The target is an imelysin-like domain-containing protein from Pinguiochrysidaceae, and the binder is a nanobody, a single-domain antibody. Both are numbered sequentially along the chains shown.

Target sequence: MAAVPAMLALGQAKPANALSSSDENRLRTGYKNLNYLLENWDKETTKCNAAGGCVRTPDNIRYYLGMRSTTDPLFQVEKLFIKAGADIDGEDGERFEDALNEWNRHVEQANIMAYTSSWGEANPGGGQDRINQFATKAFNEVQLARDALGTMVDVLNVSL

Starting binder sequence: QVQLQESGGGLVQPGGSLRLSCAASGLIGRVIFSSWYRQAPGKERELVATTNLELGFTQYADSVKGRFTISRDNAKNTVSLQMNSLKPEDTAVYYCNLHFLRGGDFPPYWGQGTQVTVSS

Folding the sequences together gives this model.
């Protein structure tokens, strides 16, 4: 086999993406953390006192979705994806764009549903069935958001 | 900043009706919960009605069910409370409360209140 095709492939190898190593690490950390959240959902979305009294808290889900502080792994990750995806063509470009839209939609819905699940603890008229219903809906939205993130990082060739 | 202004309060006879309205102005995020609270003299503030149209969630205090109806006009950023079959025990200051989605957070805002008096 001639080495020339390998050199041309290296000279023509796609830039992996427009991301820095730091950005790639943020995405890996964010994806790993979303999986941890999903695997530990009740623990991470519930605050219990020593007497075993428990209430839902949406604060931790906001961290996992990049919504609590500027140091969250996924803080403003939409801006990063818009920039990284700008030059992706063809089927990969469509796949990336669809996943970005799904990410944005499911992250927003997860946040709203998690907030709604915590509403009844402090506000009259909340019921346990409503709290549990919206906590379950928030879990499902986080799953879909995690899947969309996985698709985007796959298209960007970010190893998880 | 968001400002809320209630209107529609007043004096009404028992059995009468009033319609309260709450208009939101200023920088407005997407409203997640629209609520009415009331506070009678010497009592704690209590929830009267709340709604979230996106999630199909509406709830009323037991004391007003079947008599009061909350509604929301997203295009005008207004929330209303139709109060029918009013009773003297409905006498209170009524407050609008909105929770907005802004930047992933849900800040609450309160109006200054409108007086409802039900008296012969």
């Amino acid at each position: 086999m001639a080495a020339v095709p390998a050199m041309l492939a290296l000279g023509q190898a796609k830039p992996a993406n427009a991301l820095s190593s730091s950005d790639e690490n943020r995405l890996r950390t964010g994806y790993k953390n979303l999986n941890y959240l999903l695997e530990n959902w009740d623990k991470e979305t519930t605050k219990c006192n020593a007497a075993g009294g428990c209430v839902r808290t949406p604060d931790n889900i906001r961290y996992y979705l990049g919504m609590r502080s500027t140091t969250d792994p996924l803080f403003q990750v939409e801006k990063l994806f818009i920039k990284a995806g700008a030059d992706i063509d063809g089927e990969d470009g469509e796949r990336f764009e669809d996943a970005l839209n799904e990410w944005n939609r499911h992250v927003e819905q997860a946040n709203i549903m998690a907030y709604t699940s915590s509403w009844g603890e402090a506000n009259p008229g909340g019921g346990q069935d409503r709290i549990n219903q919206f906590a379950t809906k928030a879990f499902n939205e986080v799953q879909l958001a995690r899947d969309a993130l996985g698709t985007m990082v796959d298209v960007l060739n970010v190893s998880l | 900043q968001v400002q809320l202004q209630e209107s529609g309060g007043g004096l009404v006879q028992p059995g009468g009706s009033l319609r309260l309205s709450c208009a939101a102005s200023g920088l407005i995020g997407r409203v997640i919960f629209s609520s009415w609270y009331r506070q009678a003299p010497g009592k704690e503030r209590e929830l009267v009605a709340t709604t979230n149209l996106e999630l199909g969630f509406t709830q009323y205090a037991d004391s007003v069910k079947g008599r009061f109806t909350i509604s929301r006009d997203n295009a005008k950023n207004t929330v209303s409370l139709q109060m029918n079959s009013l009773k003297p025990e409905d006498t209170a200051v009524y407050y609008c409360n909105l929770h907005f989605l802004r930047g992933g957070d849900f800040p609450p805002y309160w109006g200054q209140g409108t007086q409802v008096t039900v008296s012969s």

The structures and binding effects described here are plausible, but they are computed predictions, not measurements.

In the starting model, the nanobody lies across a largely helical face of the target. From CDR1, binder Arg30 forms a salt bridge with target Glu108, Ile32 packs on Ile112, and Phe33 sits against Tyr115, Thr116 and Trp119. From CDR2, Leu55 meets Met113, Thr116 and Phe134, Phe57 lies on Arg130, and Gln59 rests on Gly125. From CDR3, His99 hydrogen-bonds to Tyr115, the backbone of Gly104 hydrogen-bonds to Arg62 and Asn111, and Leu101 and Phe106 pack around Ile112.

## F57M, Q59R and F106G

What happens when two CDR2 residues and one CDR3 residue change together, through F57M, Q59R and F106G? The candidate is predicted to impair binding severely, so the parent stays as it is. Phe57 had packed on target Arg130, Gln59 on Gly125, and Phe106 on Asn111, Ile112 and Tyr115; the new model gives no reliable placement for their replacements. One likely factor is that glycine has no side chain with which to replace Phe106's packing, though the three substitutions cannot be separated.

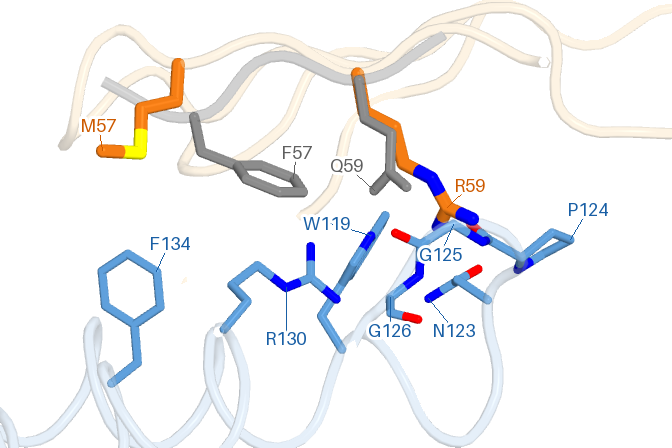
F57M and Q59R laid onto the parent's pose, near target Gly125, Arg130 and Phe134, with the old side chains gray, the new ones orange and the target's residues blue. Dashes in these pictures mark polar contacts in a single prediction; only those that persist from model to model count as bonds in the text.

## R30K and T50F

Can CDR1 take R30K while CDR2 takes T50F? This candidate comes out behind in the prediction, and the parent is retained. Arg30 had made a salt bridge with target Glu108, while Thr50 had only slight contact with Trp119. Lysine keeps the positive charge, so charge alone does not explain the drop, and without a dependable pose the contacts do not settle which substitution matters.

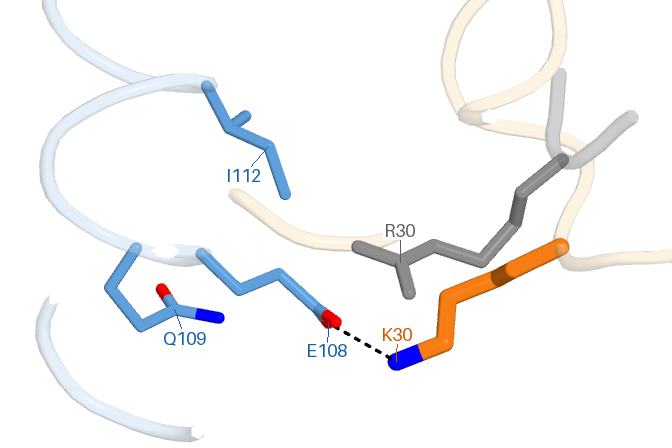
R30K beside target Glu108, Gln109 and Ile112.

## F33I and N52F

What if an aromatic residue leaves CDR1 and another enters CDR2, through F33I and N52F? Predicted affinity increases, and both substitutions carry forward into the new parent. Ile33 still packs on target Tyr115, Thr116 and Trp119, as Phe33 did. Position 52 goes from grazing Thr116 to packing on Thr116, Trp119 and Phe134, and binder Glu54 gains a hydrogen bond to Gln109. The added aromatic surface at 52 probably helps, though the pair was tested only together.

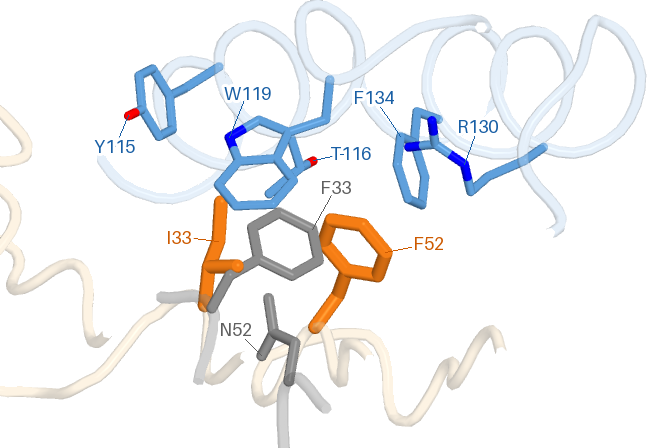
F33I and N52F near target Tyr115, Thr116, Trp119 and Phe134.

## R30K, H99F and D105L

Does the new parent accept R30K in CDR1 with H99F and D105L in CDR3? The candidate scores far below the parent, which remains in place. Before the change, Arg30 paired with target Glu108, His99 hydrogen-bonded to Tyr115 and packed on Trp119, and Asp105 sat at the edge of Arg62. None of the replacements has a trustworthy modelled position. Phenylalanine's side chain cannot hydrogen-bond to Tyr115, which may contribute to the loss.

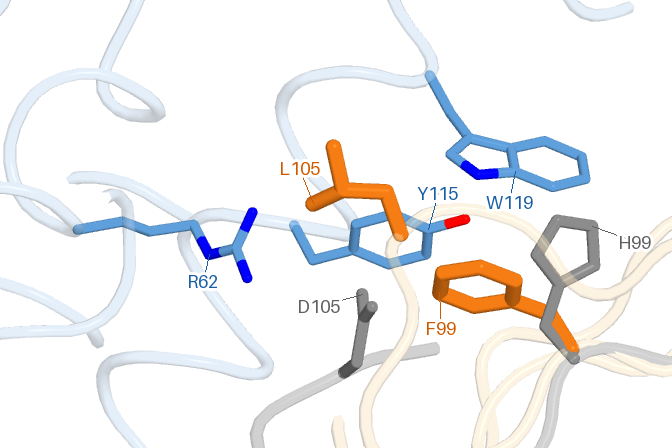
H99F and D105L laid onto the parent's pose, near target Arg62, Tyr115 and Trp119.

## L55R and G104Y

Could a charged residue in CDR2 and an aromatic one in CDR3 work together, as L55R and G104Y? The pair is predicted to boost binding, and both substitutions join the parent. Leu55 gives up its packing on target Met113 and Phe134, and Arg55 shows no steady contact in its place. Tyr104 keeps a backbone hydrogen bond to Asn111, loses the one to Arg62, and adds packing on Met67. Glu54 also loses its contacts with Gln109 and Ile112. The new side-chain packing at 104 may help, but the contacts do not fully account for the gain.

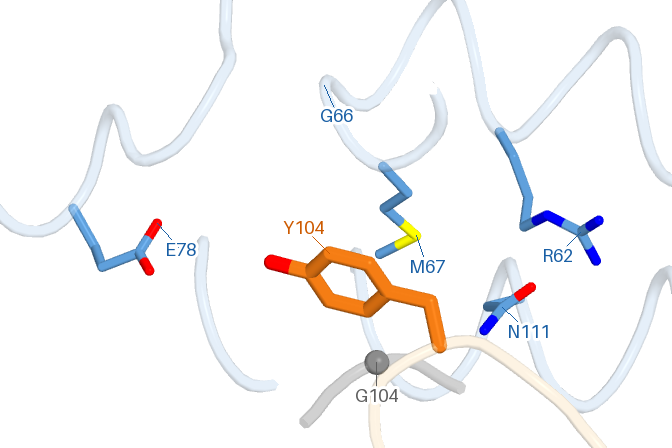
G104Y near target Arg62, Met67 and Asn111.

## Q59E, L101Y and F106A

What follows from Q59E in CDR2 plus L101Y and F106A in CDR3? The candidate is predicted to diminish binding, so none of the three is kept. Gln59 had packed on target Gly125 and Arg130, with side-chain hydrogen bonds to Arg130 and the backbone of Gly126; Glu59 has a salt bridge with Arg130 instead. Tyr101 keeps its predecessor's packing on Glu108 and Ile112 and adds a hydrogen bond to Asn111. Ala106 still touches Tyr115, now also through a backbone hydrogen bond, but no longer packs on Asn111 or Ile112. That lost packing may outweigh the new polar contacts.

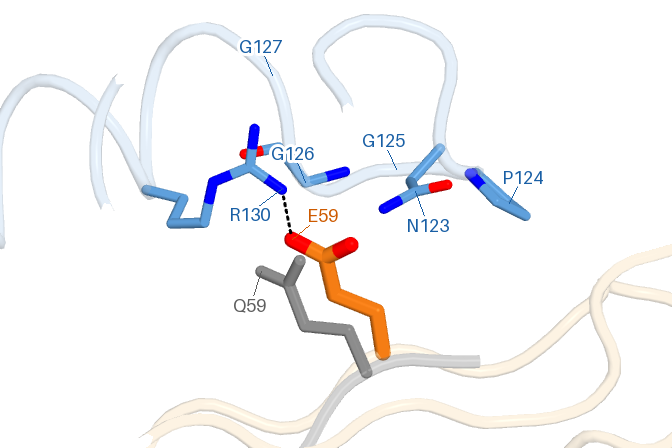
Q59E near target Gly125, Gly126 and Arg130.

## E54R and Q59R

Would two arginines suit CDR2, through E54R and Q59R? Predicted affinity decreases sharply, and the parent is unchanged. Glu54 had only brushed target Met113 and Phe134, whereas Gln59 had packed on and hydrogen-bonded to Arg130. The model cannot place either arginine with confidence. Repulsion between like charges at Arg59 and target Arg130 is a reasonable suspect.

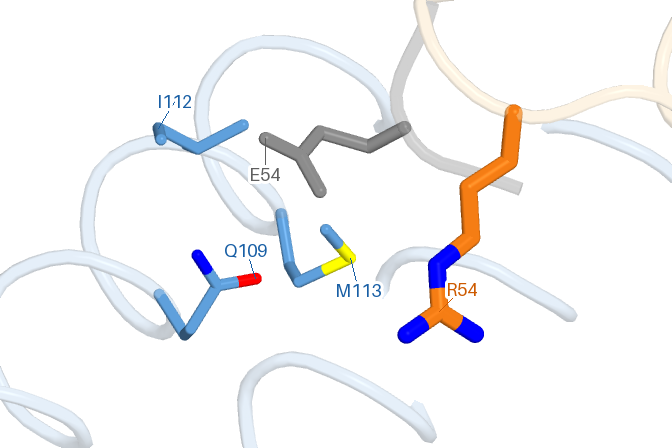
E54R laid onto the parent's pose, near target Gln109, Ile112 and Met113.

## S35L and H99V

Can two greasy side chains replace polar ones, with S35L in CDR1 and H99V in CDR3? The candidate falls far behind in the prediction, leaving the parent as it was. Ser35 had made only marginal contact with target Trp119, but His99 had both packed on and hydrogen-bonded to Tyr115. Valine's side chain cannot make that hydrogen bond, which may explain part of the loss; the modelled interface is too uncertain to say more.

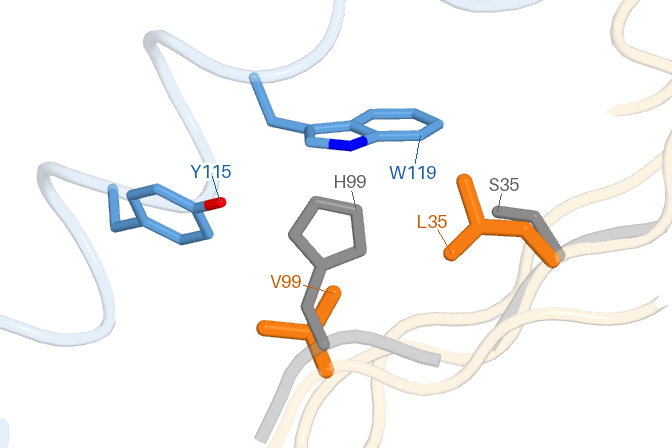
S35L and H99V laid onto the parent's pose, near target Tyr115 and Trp119.

## I33Y and R55K

How does the parent respond to I33Y in CDR1 and R55K in CDR2? Binding is predicted to be heavily impaired, and both substitutions are dropped. Ile33 had packed on target Tyr115 and Trp119, while Arg55 had held no steady contact. Lysine preserves the charge at 55. Tyrosine is bulkier and more polar than isoleucine, so it may fit the packed spot at 33 less well, although neither new residue settles into a clear pose.

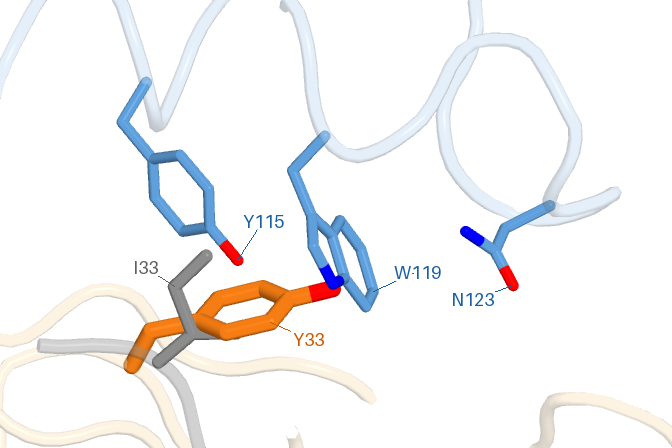
I33Y laid onto the parent's pose, near target Tyr115, Trp119 and Asn123.

## S35L, Q59W and H99A

What if S35L in CDR1 is joined by Q59W in CDR2 and H99A in CDR3? This candidate scores well below the parent, which stands. Gln59 had hydrogen-bonded to target Arg130 and the backbone of Gly126, and His99 to Tyr115; Ser35 had contributed little beyond a light touch on Trp119. Alanine's side chain cannot hydrogen-bond, and tryptophan is far larger than glutamine. Either change could hurt, but the model offers no firm contacts to tell them apart.

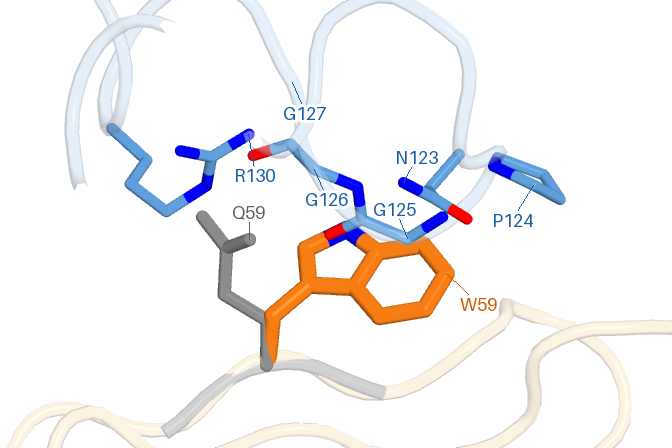
Q59W laid onto the parent's pose, near target Gly125, Gly126 and Arg130.

## R30K, S34A and Y104R

Is there room for R30K and S34A in CDR1 alongside Y104R in CDR3? The candidate is predicted to diminish binding by a wide margin, and the parent persists. Arg30 had paired with target Glu108, Ser34 had no steady contact, and Tyr104 had packed on Met67 while its backbone hydrogen-bonded to Asn111. The replacements lack a well-defined arrangement. Arg104 would bring positive charge near target Arg62, a possible source of repulsion.

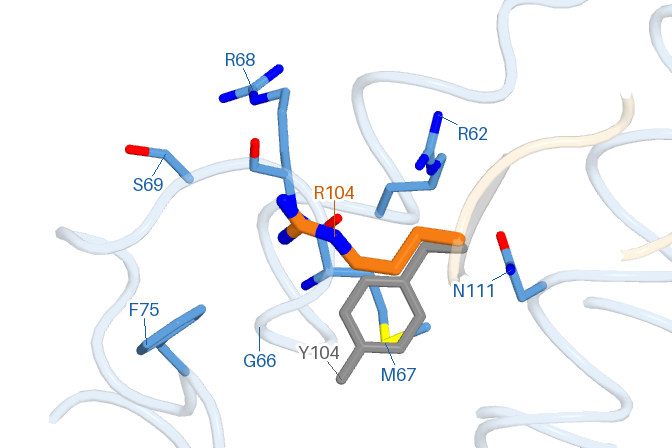
Y104R near target Arg62, Met67 and Asn111.

## I32L and E54L

Does leucine work at two positions, I32L in CDR1 and E54L in CDR2? Predicted affinity drops steeply, so the parent keeps Ile32 and Glu54. Ile32 had packed on target Ile112, and Glu54 had lightly touched Met113 and Phe134. Leucine is close to isoleucine in size and character, and Glu54's contacts were weak. With no confident view of the new interface, the size of the loss remains unexplained.

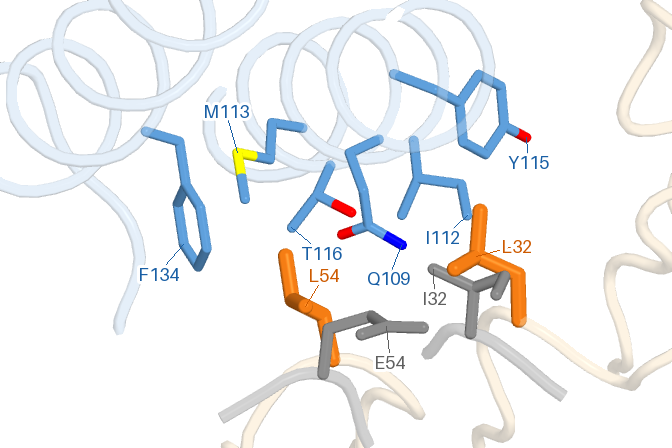
I32L and E54L near target Gln109, Ile112, Met113 and Phe134.

## I33Y and F52M

What does the parent make of I33Y in CDR1 with F52M in CDR2? It comes out far ahead of this candidate in the prediction and is retained. Ile33 had packed on target Tyr115 and Trp119, and Phe52 on Thr116, Trp119 and Arg130. Methionine is greasy but has no aromatic ring, so it may be a poorer partner for this patch. The variant's contacts cannot be read reliably, and the two effects remain entangled.

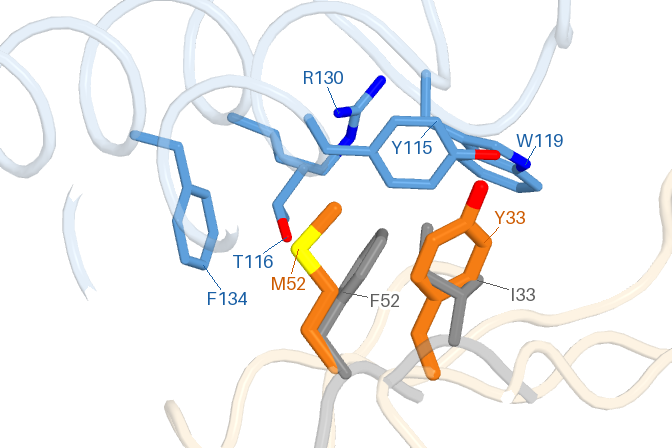
I33Y and F52M laid onto the parent's pose, near target Tyr115, Thr116, Trp119 and Phe134.

## I28T, S34G and F57I

Can CDR1 take I28T and S34G while CDR2 takes F57I? The candidate is predicted to improve binding, and all three substitutions enter the new parent. Positions 28 and 34 have no steady target contact before or after. Phe57 had packed on target Arg130, Gln133 and Phe134; Ile57 keeps only Phe134. Nearby, Phe52 gains packing on Phe134, and Glu54 gains packing on Ile112 and a hydrogen bond to Gln109, while Gln59 loses its hydrogen bond to Arg130. The smaller side chain at 57 may let its neighbors settle better, but that is only an inference from a combined change.

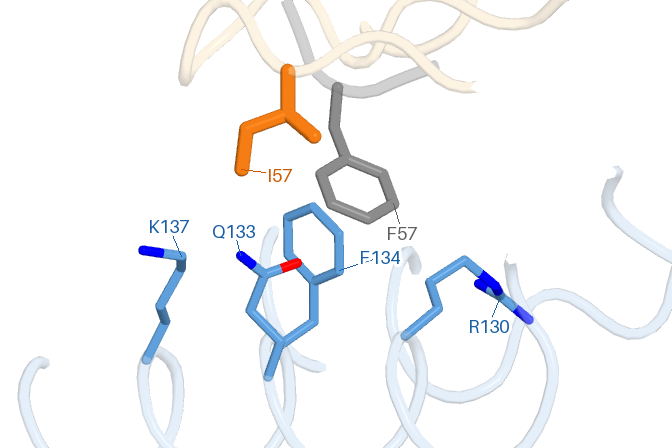
F57I near target Arg130, Gln133 and Phe134.

## F52I and Y104T

Are smaller side chains enough at F52I in CDR2 and Y104T in CDR3? The candidate scores far below the parent, and neither substitution is kept. Ile52 still packs on target Thr116 and Phe134 but loses Trp119 and Arg130. Thr104 retains the packing on Met67 and the backbone hydrogen bonds to Arg62 and Asn111. Elsewhere, Glu54 loses its contacts with Gln109 and Ile112, and Arg55 loses a hydrogen bond to Gln109. The missing aromatic surface at 52 is a plausible contributor.

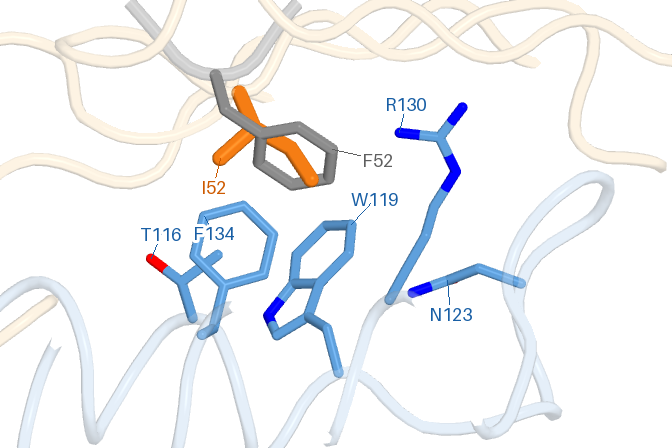
F52I near target Thr116, Trp119, Arg130 and Phe134.

## F52D and I57L

What if CDR2 takes a negative charge through F52D, together with I57L? Binding is predicted to suffer greatly, and the parent holds. Phe52 had packed on target Thr116, Trp119, Arg130 and Phe134, and Ile57 on Phe134. No dependable pose emerges for the replacements. Aspartate is small and charged, so it probably cannot stand in for phenylalanine against Trp119 and Phe134, even with Arg130 nearby.

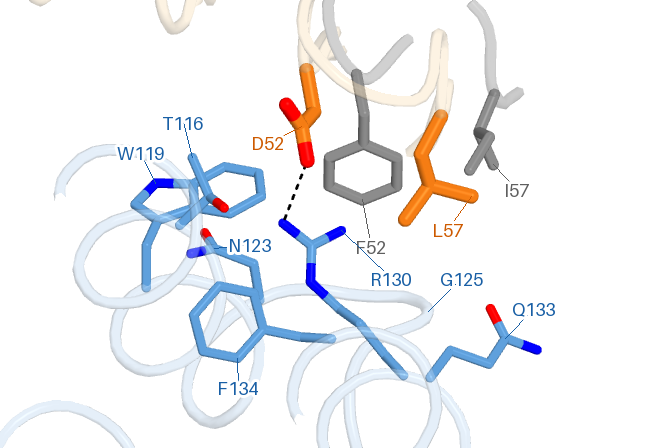
F52D and I57L near target Thr116, Trp119, Arg130 and Phe134.

## The overall best and what this target favors

The best design overall is the parent that carries I28T, F33I, S34G, N52F, L55R, F57I and G104Y. It is predicted to bind far better than the starting design.

Final binder sequence: QVQLQESGGGLVQPGGSLRLSCAASGLTGRVIIGSWYRQAPGKERELVATTFLERGITQYADSVKGRFTISRDNAKNTVSLQMNSLKPEDTAVYYCNLHFLRGYDFPPYWGQGTQVTVSS

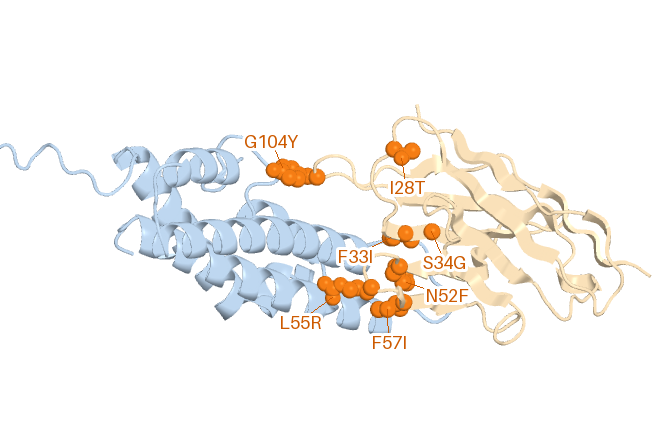
The whole final complex, with the target pale blue, the binder pale orange, and the side chains that differ from the start shown as orange spheres.

The predictions favor a greasy center with polar contacts around it. At binder position 52, phenylalanine packs on target Thr116, Trp119, Arg130 and Phe134; isoleucine, methionine and aspartate all fare much worse there, though always alongside another substitution. Isoleucine suits position 33 against Tyr115 and Trp119, and both candidates with tyrosine there do badly. Isoleucine at 57 also belongs to the best design, packing on Phe134.

Around that center, His99 appears worth keeping for its contacts with Tyr115, since phenylalanine, valine and alanine all accompany large losses. Arg30 pairs with Glu108, and every candidate with lysine there falls behind, for reasons the contacts leave open. In the final model, Arg55 forms a salt bridge with Glu141 and a hydrogen bond to Gln109, despite lying close to the like-charged Lys137. Glu54 also hydrogen-bonds to Gln109, and Asp105 pairs with Arg62.

In CDR3, Tyr104 packs on Met67 while its backbone reaches Arg62 and Asn111, and Phe106 supplies packing on Asn111, Ile112 and Tyr115 that glycine or alanine would largely give up. The predictions advise against arginine at 59, close to Arg130, and offer no support for arginine at 104, close to Arg62. Because every candidate combined substitutions, these are preferences to test one at a time, not settled rules.